Engineer: The target is a PqqD family protein: MRADTRRLRWRRHPDTAFVDVRGRILVLPLTPSPMSSPYAMQASVAEAWRVLAADAQDFTDIAERLALLHGVAADTIVDDLERMLTEMEKLMLVESLR

The starting antibody Fv, numbered sequentially along each chain, is: VH: QVQLVQSGAEVKKPGSSVKVSCKASGGILSNLAFHWVRQAPGQGLEWMGGIDESLDILDYNQRFKGRVTITADESTSTAYMELSSLRSEDTAVYYCARVSSVFRDLINLGYWGQGTLVTVSS VL: DIVMTQTPLSLSVTPGQPASISCRSSQSLLHSNGNILLHWYLQKPGQSPQLLIYFASNRESGVPDRFSGSGSGTDFTLKISRVEAEDVGVYYCMQSLQLPLTFGQGTKLEIK

Predicted complex (target, then binder):
């Protein structure tokens, strides 16, 4: 049974490669799916990717950093962050840990 | 949560132009591209064009033959669609939509405005 | 342009019974990143379209699990395991592999 997204810790999937080119992040999952082209992220999504790390972070810590970067309260970020992490996990770009 | 609020209904004469606005709120971590889709009475959905987060036009549907102009104002999170040389067959509900995927190439129009009825009659 | 063809165009279903809607594309909707860029929308009477299924088989948040999508290549299906009164409206498939974005003709679902 999967725990609530907001109670998990999150990190970049260890099997990803990415480059940052003039504010655009191009990211490629390396396993288990052999992909031939990367996903592109820009603007606020690219900033969110830069906040993620190889080491896992609490969801709330990620939300607070993003809220600071955007000059908003953290509770305005949490729904967006939950959606982003859920999509990225389905695409094998991030992973959640208890 | 992203919400899209469009400008109100309009009645226009043939040969004139209409400009519909779409203001986005929420969605700080979202794809900022705007898409426009219209629906004539009793008909299906027809994509008109889109503009990306850098204010570059993604494309216009060639069925409109250059009558569509899409713009956006980043400071107000508002997109605009202007349709010129209006005809009676342009009577439709005009929707703005935004992508819910965070990835640029994965367009899955997850957020929709309430629609704006434009009636073209003499 | 990619042509999207839906069948049937109209469907009348007894409450509690299953429903199935087909969508066929004129070419494969497989993106080079492995995602299938086929989506399903419901437009309830008097409302804007709402996303039900994205990437052929993923349910959008808040969509009941009685909705499921399947298919690959050019042939796609939306299934409703037990139709409820709130499911009435017009269902559209849409492809987003290429611009222009194109929709199927729509399938009107009614309750008997």
């Amino acid at each position: 049974m999967r725990a609530d997204t907001r109670r998990l810790r999150w990190r970049r999937h260890p099997d990803t490669a990415f480059v940052d080119v003039r504010g655009r992040i191009l990211v490629l999952p390396l396993t288990p799916s052999p992909m031939s082209s990367p996903y592109a992220m820009q603007a606020s999504v690219a900033e969110a990717w830069r906040v993620l790390a190889a080491d896992a972070q609490d969801f709330t810590d990620i939300a607070e950093r993003l809220a600071l970067l955007h000059g908003v309260a953290a509770d305005t970020i949490v729904d967006d962050l939950e959606r982003m992490l859920t999509e990225m996990e389905k695409l094998m770009l991030v992973e959640s840990l208890r | 949560q992203v919400q899209l609020v469009q400008s109100g209904a309009e009645v226009k004469k043939p040969g004139s132009s209409v400009k519909v606005s779409c203001k986005a709120s929420g969605g700080i971590l979202s794809n900022l591209a705007f898409h426009w889709v219209r629906q004539a009475p009793g008909q299906g959905l027809e994509w008109m064009g889109g503009i990306d987060e850098s204010l570059d036009i993604l494309d216009y549907n060639q069925r409109f033959k250059g009558r569509v102009t899409i713009t956006a104002d980043e400071s107000t999170s508002t997109a605009y669609m202007e349709l010129s040389s209006l005809r009676s067959e342009d009577t439709a509900v005009y929707y703005c939509a935004r992508v819910s995927s965070v990835f640029r190439d994965l367009i899955n129009l997850g957020y929709w405005g309430q629609g704006t009825l434009v009636t073209v009659s003499s | 342009d990619i042509v999207m063809t839906q069948t049937p165009l109209s469907l009348s279903v007894t409450p509690g019974q299953p429903a199935s809607i087909s969508c066929r594309s004129s070419q494969s909707l497989l993106h080079s990143n492995g995602n299938i860029l086929l989506h399903w929308y419901l437009q309830k009477p008097g409302q804007s379209p709402q996303l039900l299924i994205y990437f052929a088989s993923n349910r959008e948040s808040g969509v009941p699990d009685r909705f499921s999508g399947s298919g690959s290549g050019t042939d796609f299906t939306l299934k409703i395991s037990r139709v409820e009164a709130e499911d009435v409206g017009v269902y559209y498939c849409m492809q987003s592999l290429q611009l222009p974005l194109t929709f199927g003709q729509g399938t009107k679902l009614e309750i008997k």

Analyst: All structures and binding effects here are computed predictions, plausible but not measured.

Engineer: Is heavy E53->D/L106->P likely to gain or lose affinity?

Analyst: Likely to lose a great deal. In the starting design, heavy E53 rests against target Q42 and heavy L106 against target Y39. The variant has no reliable placement. Proline may distort CDR-H3, but the two effects cannot be separated.

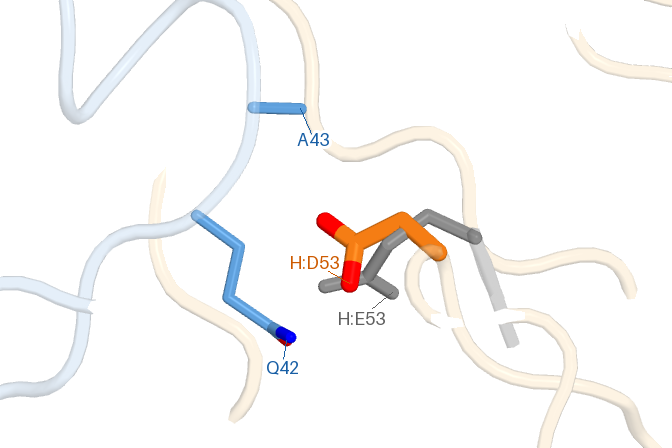
Heavy E53->D beside target Q42 and A43, with the old side chain gray, the new one orange and target residues blue. Only one of the repeated predictions is pictured each time, with dashes for its possible hydrogen bonds; the description keeps to bonds found in a majority of the models.

Engineer: Would heavy L29->V/S30->D bind less well than the incumbent?

Analyst: Yes, far less well in the prediction. In CDR-H1, heavy L29 nestles against target I77, D80 and L81, while heavy S30 grazes target S44 and V45. The new contacts are uncertain. Valine may fall short of that patch, or aspartate may be repelled by target D80.

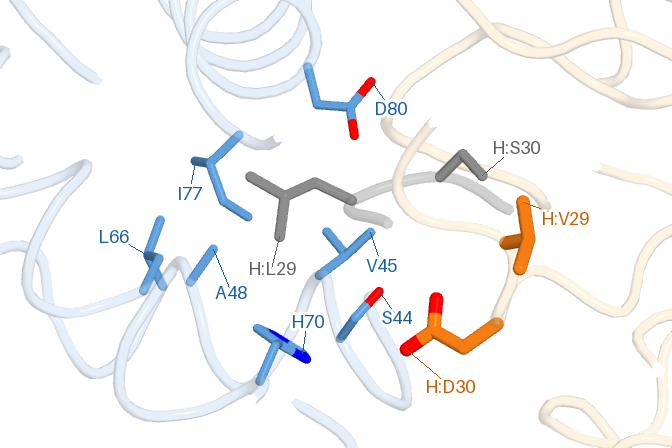
Heavy L29->V/S30->D, overlaid on the earlier pose, near target S44, V45, I77 and D80.

Engineer: Rate heavy S101->N as positive, negative or null for affinity.

Analyst: Strongly negative, most likely. Heavy S101 in CDR-H3 hydrogen-bonds to target E87, and the variant finds no dependable pose. Asparagine can also donate hydrogen bonds, but perhaps cannot fit where the small hydroxyl does.

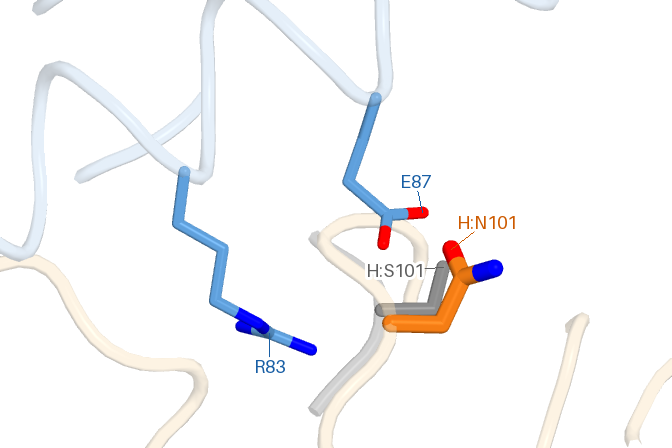
Heavy S101->N with target R83 and E87.

Engineer: How does heavy E53->G/F103->V change binding?

Analyst: Predicted binding stays about the same, so the incumbent remains. Heavy F103 lies against target Y39, M41, E87, M88, L91 and L93; valine keeps Y39 and L91. Heavy G53 only brushes target Q42, where glutamate sat closely. The contacts do not explain why these losses cost so little.

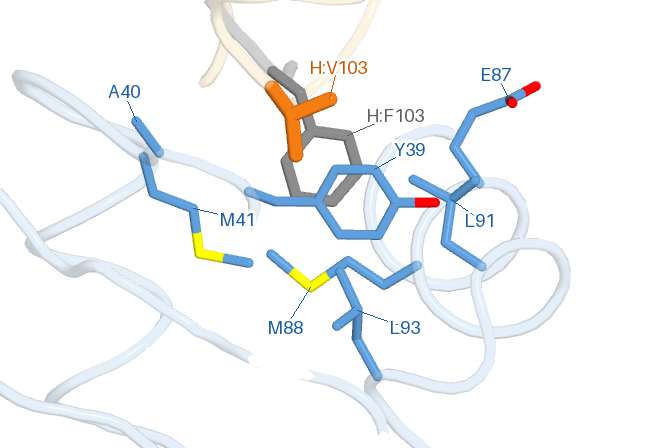
Heavy F103->V among target Y39, M41, M88, L91 and L93.

Engineer: Does heavy L106->R reduce the hold on the target?

Analyst: Yes, the predicted hold is much reduced. Arginine replaces the leucine lying against target Y39, and no clear binding mode emerges. That aromatic surface may prefer an uncharged, hydrophobic partner.

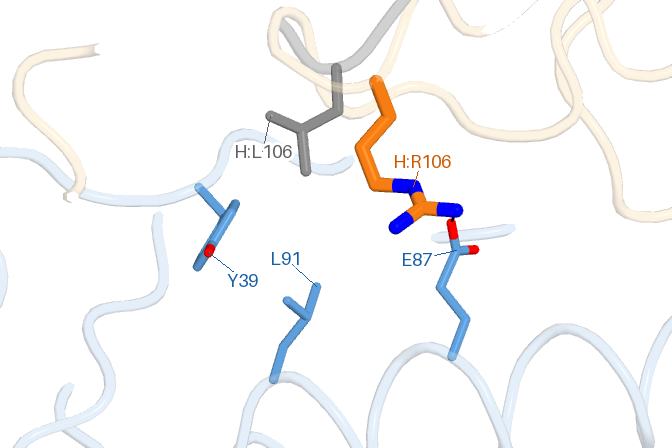
Heavy L106->R near target Y39, E87 and L91.

Engineer: Should heavy Y111->Q gain or lose affinity?

Analyst: It is expected to lose heavily. Heavy Y111 in CDR-H3 hydrogen-bonds to target R83. Glutamine's contacts are unresolved, but it may lack the reach and rigidity of tyrosine.

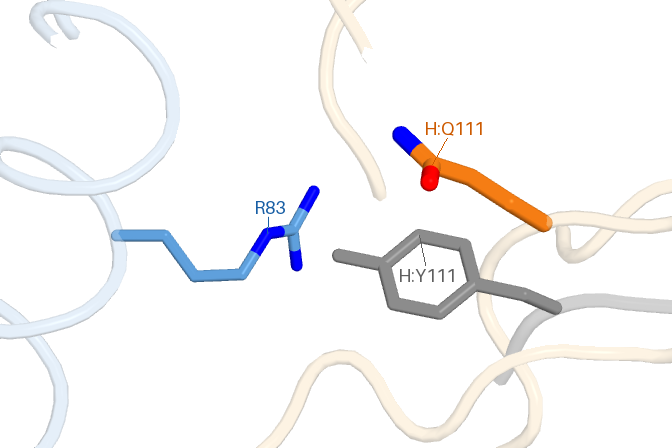
Heavy Y111->Q beside target R83.

Engineer: Would heavy S30->M/light H31->Y bind less well?

Analyst: Yes, it is modelled as weaker. Heavy S30 skims target S44 and V45, and light H31 skims target S37. The variant cannot be placed with confidence; either larger side chain might crowd the edge of the interface.

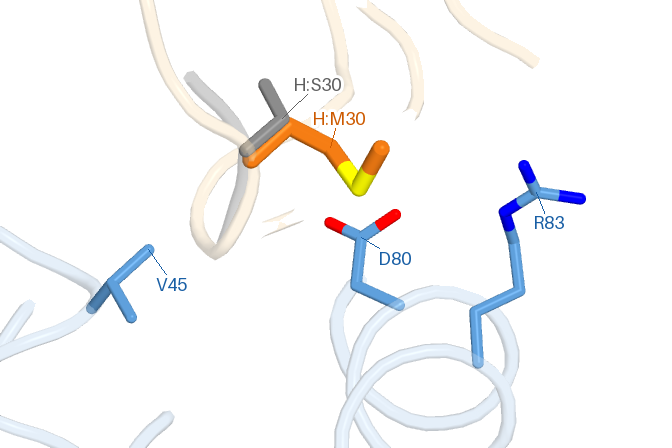
Heavy S30->M with target V45, D80 and R83.

Engineer: How do you rate heavy F103->L/light N35->R for affinity?

Analyst: Very negative, most likely, with no trustworthy pose. The design alters both the ring in the target's hydrophobic patch and light N35, which hydrogen-bonds to target Y39. The earlier tolerance of heavy V103 casts suspicion on the arginine, without isolating it.

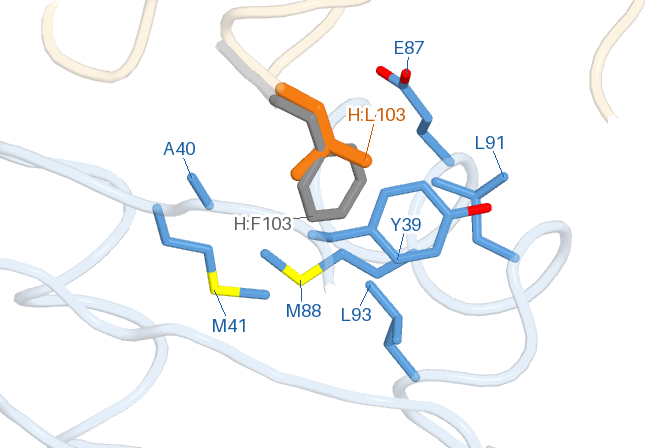
Heavy F103->L among target Y39, M41, M88 and L91.

Engineer: Briefly, what does heavy G27->K/I28->N do to binding?

Analyst: It sharply erodes predicted binding. Heavy G27 hardly meets target D80, but heavy I28 sits against target H70, V72 and I77, its backbone bonding to target S44 and D80. The new arrangement is unclear. Asparagine may be too polar there, or the loop may need glycine's flexibility.

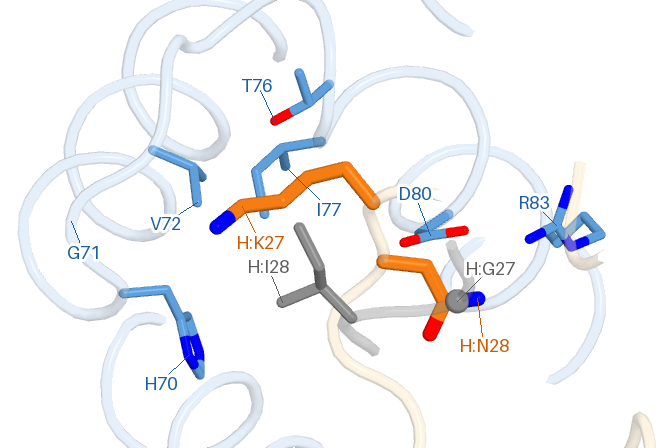
Heavy G27->K/I28->N, overlaid on the earlier pose, near target H70, V72, I77 and D80.

Engineer: Does heavy S101->G/light Y54->F loosen the hold?

Analyst: Yes, greatly, by prediction. Both substitutions remove hydrogen-bonding hydroxyls: heavy S101 bonds to target E87, and light Y54, in the framework, to target K90. The variant's pose is unsettled, and either loss could matter.

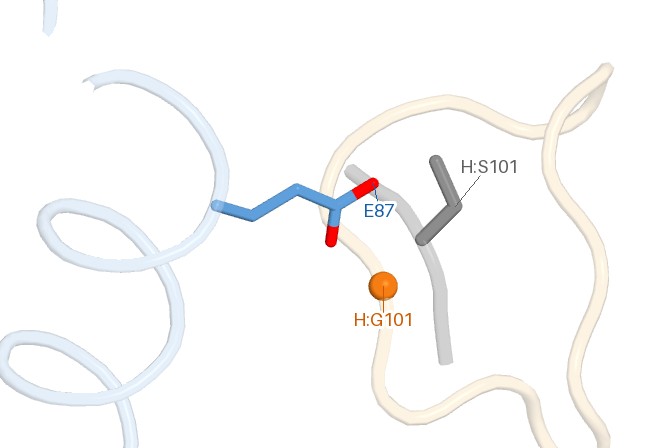
Heavy S101->G beside target E87.

Engineer: Is affinity likely to rise or fall with heavy L29->K/R104->F?

Analyst: Likely to fall. Heavy L29 contacts target I77 and L81, while heavy R104 hydrogen-bonds to target A40 and Q42. No convincing pose shows their replacements. Burying lysine in a hydrophobic patch is a plausible cost, though phenylalanine may contribute.

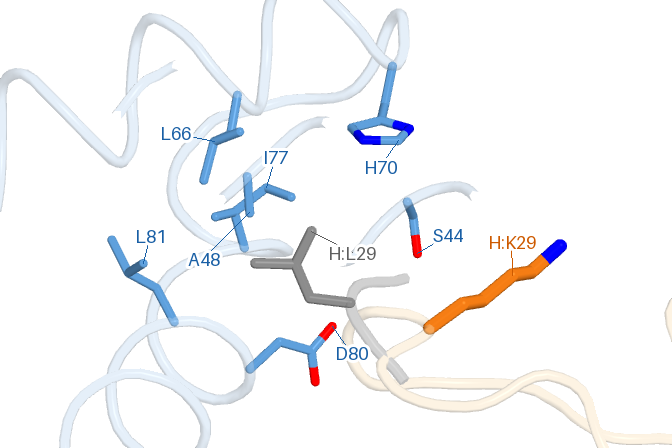
Heavy L29->K, overlaid on the earlier pose, near target I77, D80 and L81.

Engineer: Would heavy V102->L bind less well than the incumbent?

Analyst: Yes, predicted binding is weaker. Leucine keeps valine's contacts with target V45 and M84 and also presses against E87 and M88. However, target E87 loses its hydrogen bonds to the heavy 102 backbone and heavy S101, and its contact with heavy F103. The extra bulk seems to displace a polar anchor.

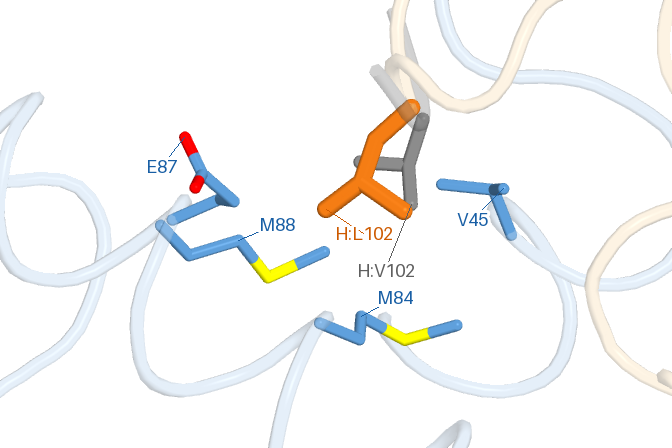
Heavy V102->L among target V45, M84, E87 and M88.

Engineer: Is heavy D56->E/D105->G positive, negative or null?

Analyst: Positive for affinity, most likely, and it becomes the incumbent. Neither position steadily touches the target, before or after. Elsewhere, light S32 gains a backbone-to-backbone hydrogen bond with target S37, and light R59 a backbone hydrogen bond to target K90. The effect may be indirect, and neither substitution can be credited alone.

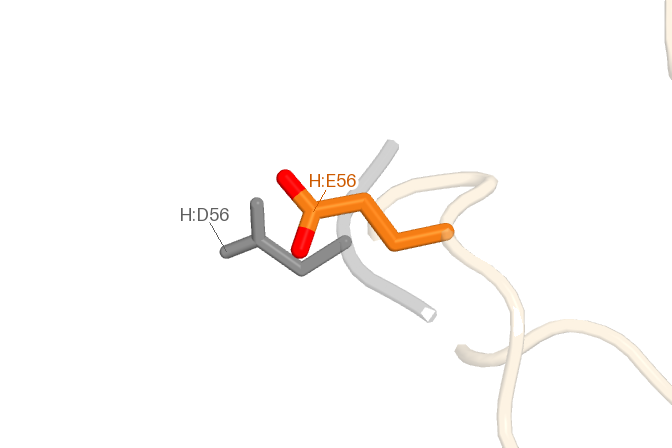
Heavy D56->E, with no target residue close enough to draw.

Engineer: How does adding heavy R104->T change binding?

Analyst: It boosts predicted binding and is carried forward. Arginine hydrogen-bonds to target Q42 but lies near target R24, another positive charge. Threonine gives up that bond while keeping the contact and backbone pairing with target A40. Relief from repulsion probably outweighs the loss.

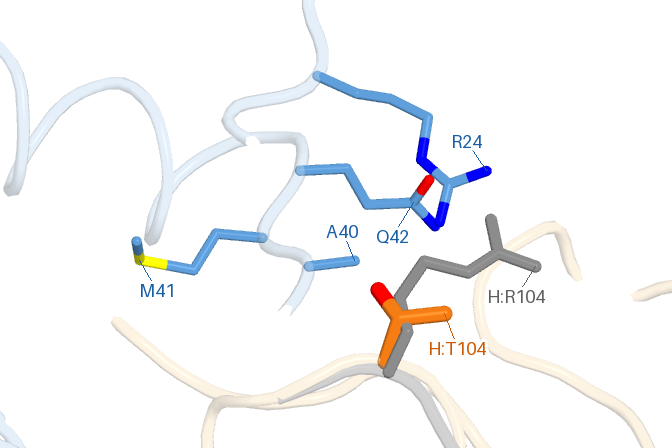
Heavy R104->T with target R24, A40 and Q42.

Engineer: Does heavy L29->G weaken the hold?

Analyst: Yes, the computed hold is far weaker, so leucine stays. It fits against target S44, I77, D80 and L81, with a backbone hydrogen bond to D80; glycine merely grazes S44. Heavy F103 also loses target M88, although heavy V102 gains contact with target E87. Leaving the patch unfilled is the probable cost.

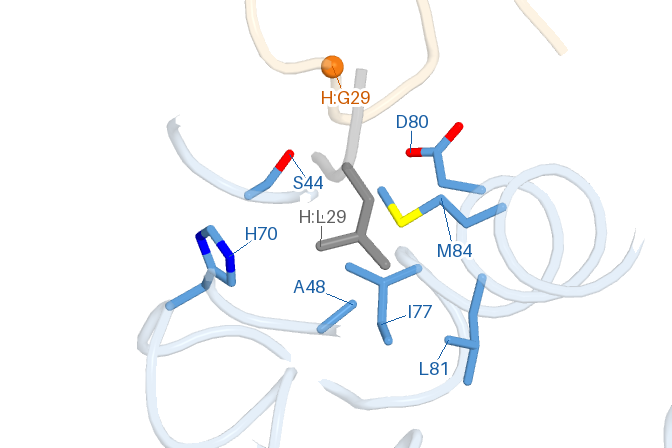
Heavy L29->G among target S44, I77, D80 and L81.

Engineer: Is heavy V99->A/light L29->F likely to gain or lose affinity?

Analyst: Likely to gain, making it the incumbent. Neither position has a lasting target contact in either form. Heavy E53 gains contact with target Q42, while light S32 loses a hydrogen bond to target S37 and light N33 loses contact with target Y39. These shifts do not readily explain the gain.

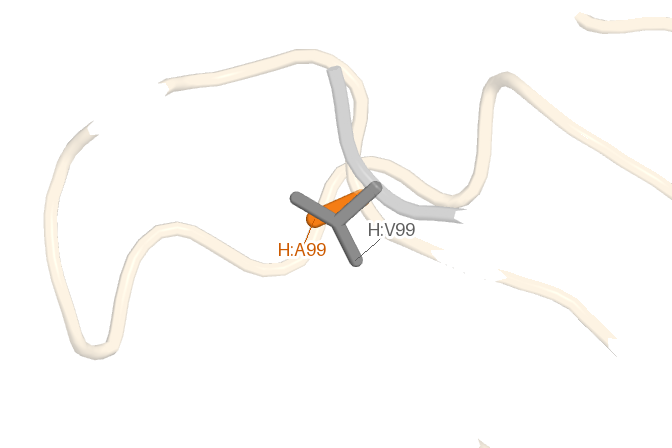
Heavy V99->A, with no target residue near enough to show.

Engineer: Which design is best overall?

Analyst: The one carrying heavy D56->E/V99->A/R104->T/D105->G and light L29->F, predicted to bind far better than the start: VH: QVQLVQSGAEVKKPGSSVKVSCKASGGILSNLAFHWVRQAPGQGLEWMGGIDESLEILDYNQRFKGRVTITADESTSTAYMELSSLRSEDTAVYYCARASSVFTGLINLGYWGQGTLVTVSS VL: DIVMTQTPLSLSVTPGQPASISCRSSQSFLHSNGNILLHWYLQKPGQSPQLLIYFASNRESGVPDRFSGSGSGTDFTLKISRVEAEDVGVYYCMQSLQLPLTFGQGTKLEIK

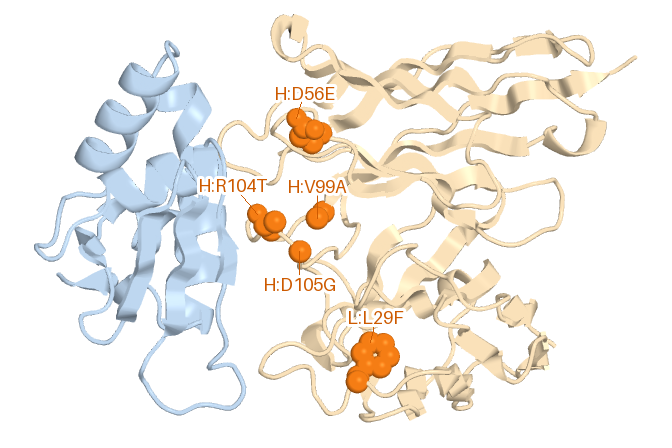
The final complex, with the target pale blue, the binder pale orange and side chains that differ from the start as orange spheres.

Engineer: What does this target want from a binder?

Analyst: The predictions favor hydrophobic side chains at heavy I28 and L29, against the surface around target I77. In CDR-H3, they favor a small hydroxyl at heavy S101 and a compact heavy V102, preserving the hydrogen bonds to target E87. Target Y39 is served by hydrophobic heavy F103 and L106 and a hydrogen bond from light N35, though valine at heavy 103 is tolerated in one paired design. Near target R24, neutral threonine suits heavy 104 better than arginine. Heavy Y111 is favored over glutamine, although its bond to target R83 is not evident in the final interface.

They argue against shrinking heavy L29, enlarging heavy S101 or V102, and putting charge on the hydrophobic contacts. With those anchors intact, positions without steady target contact can also offer predicted gains.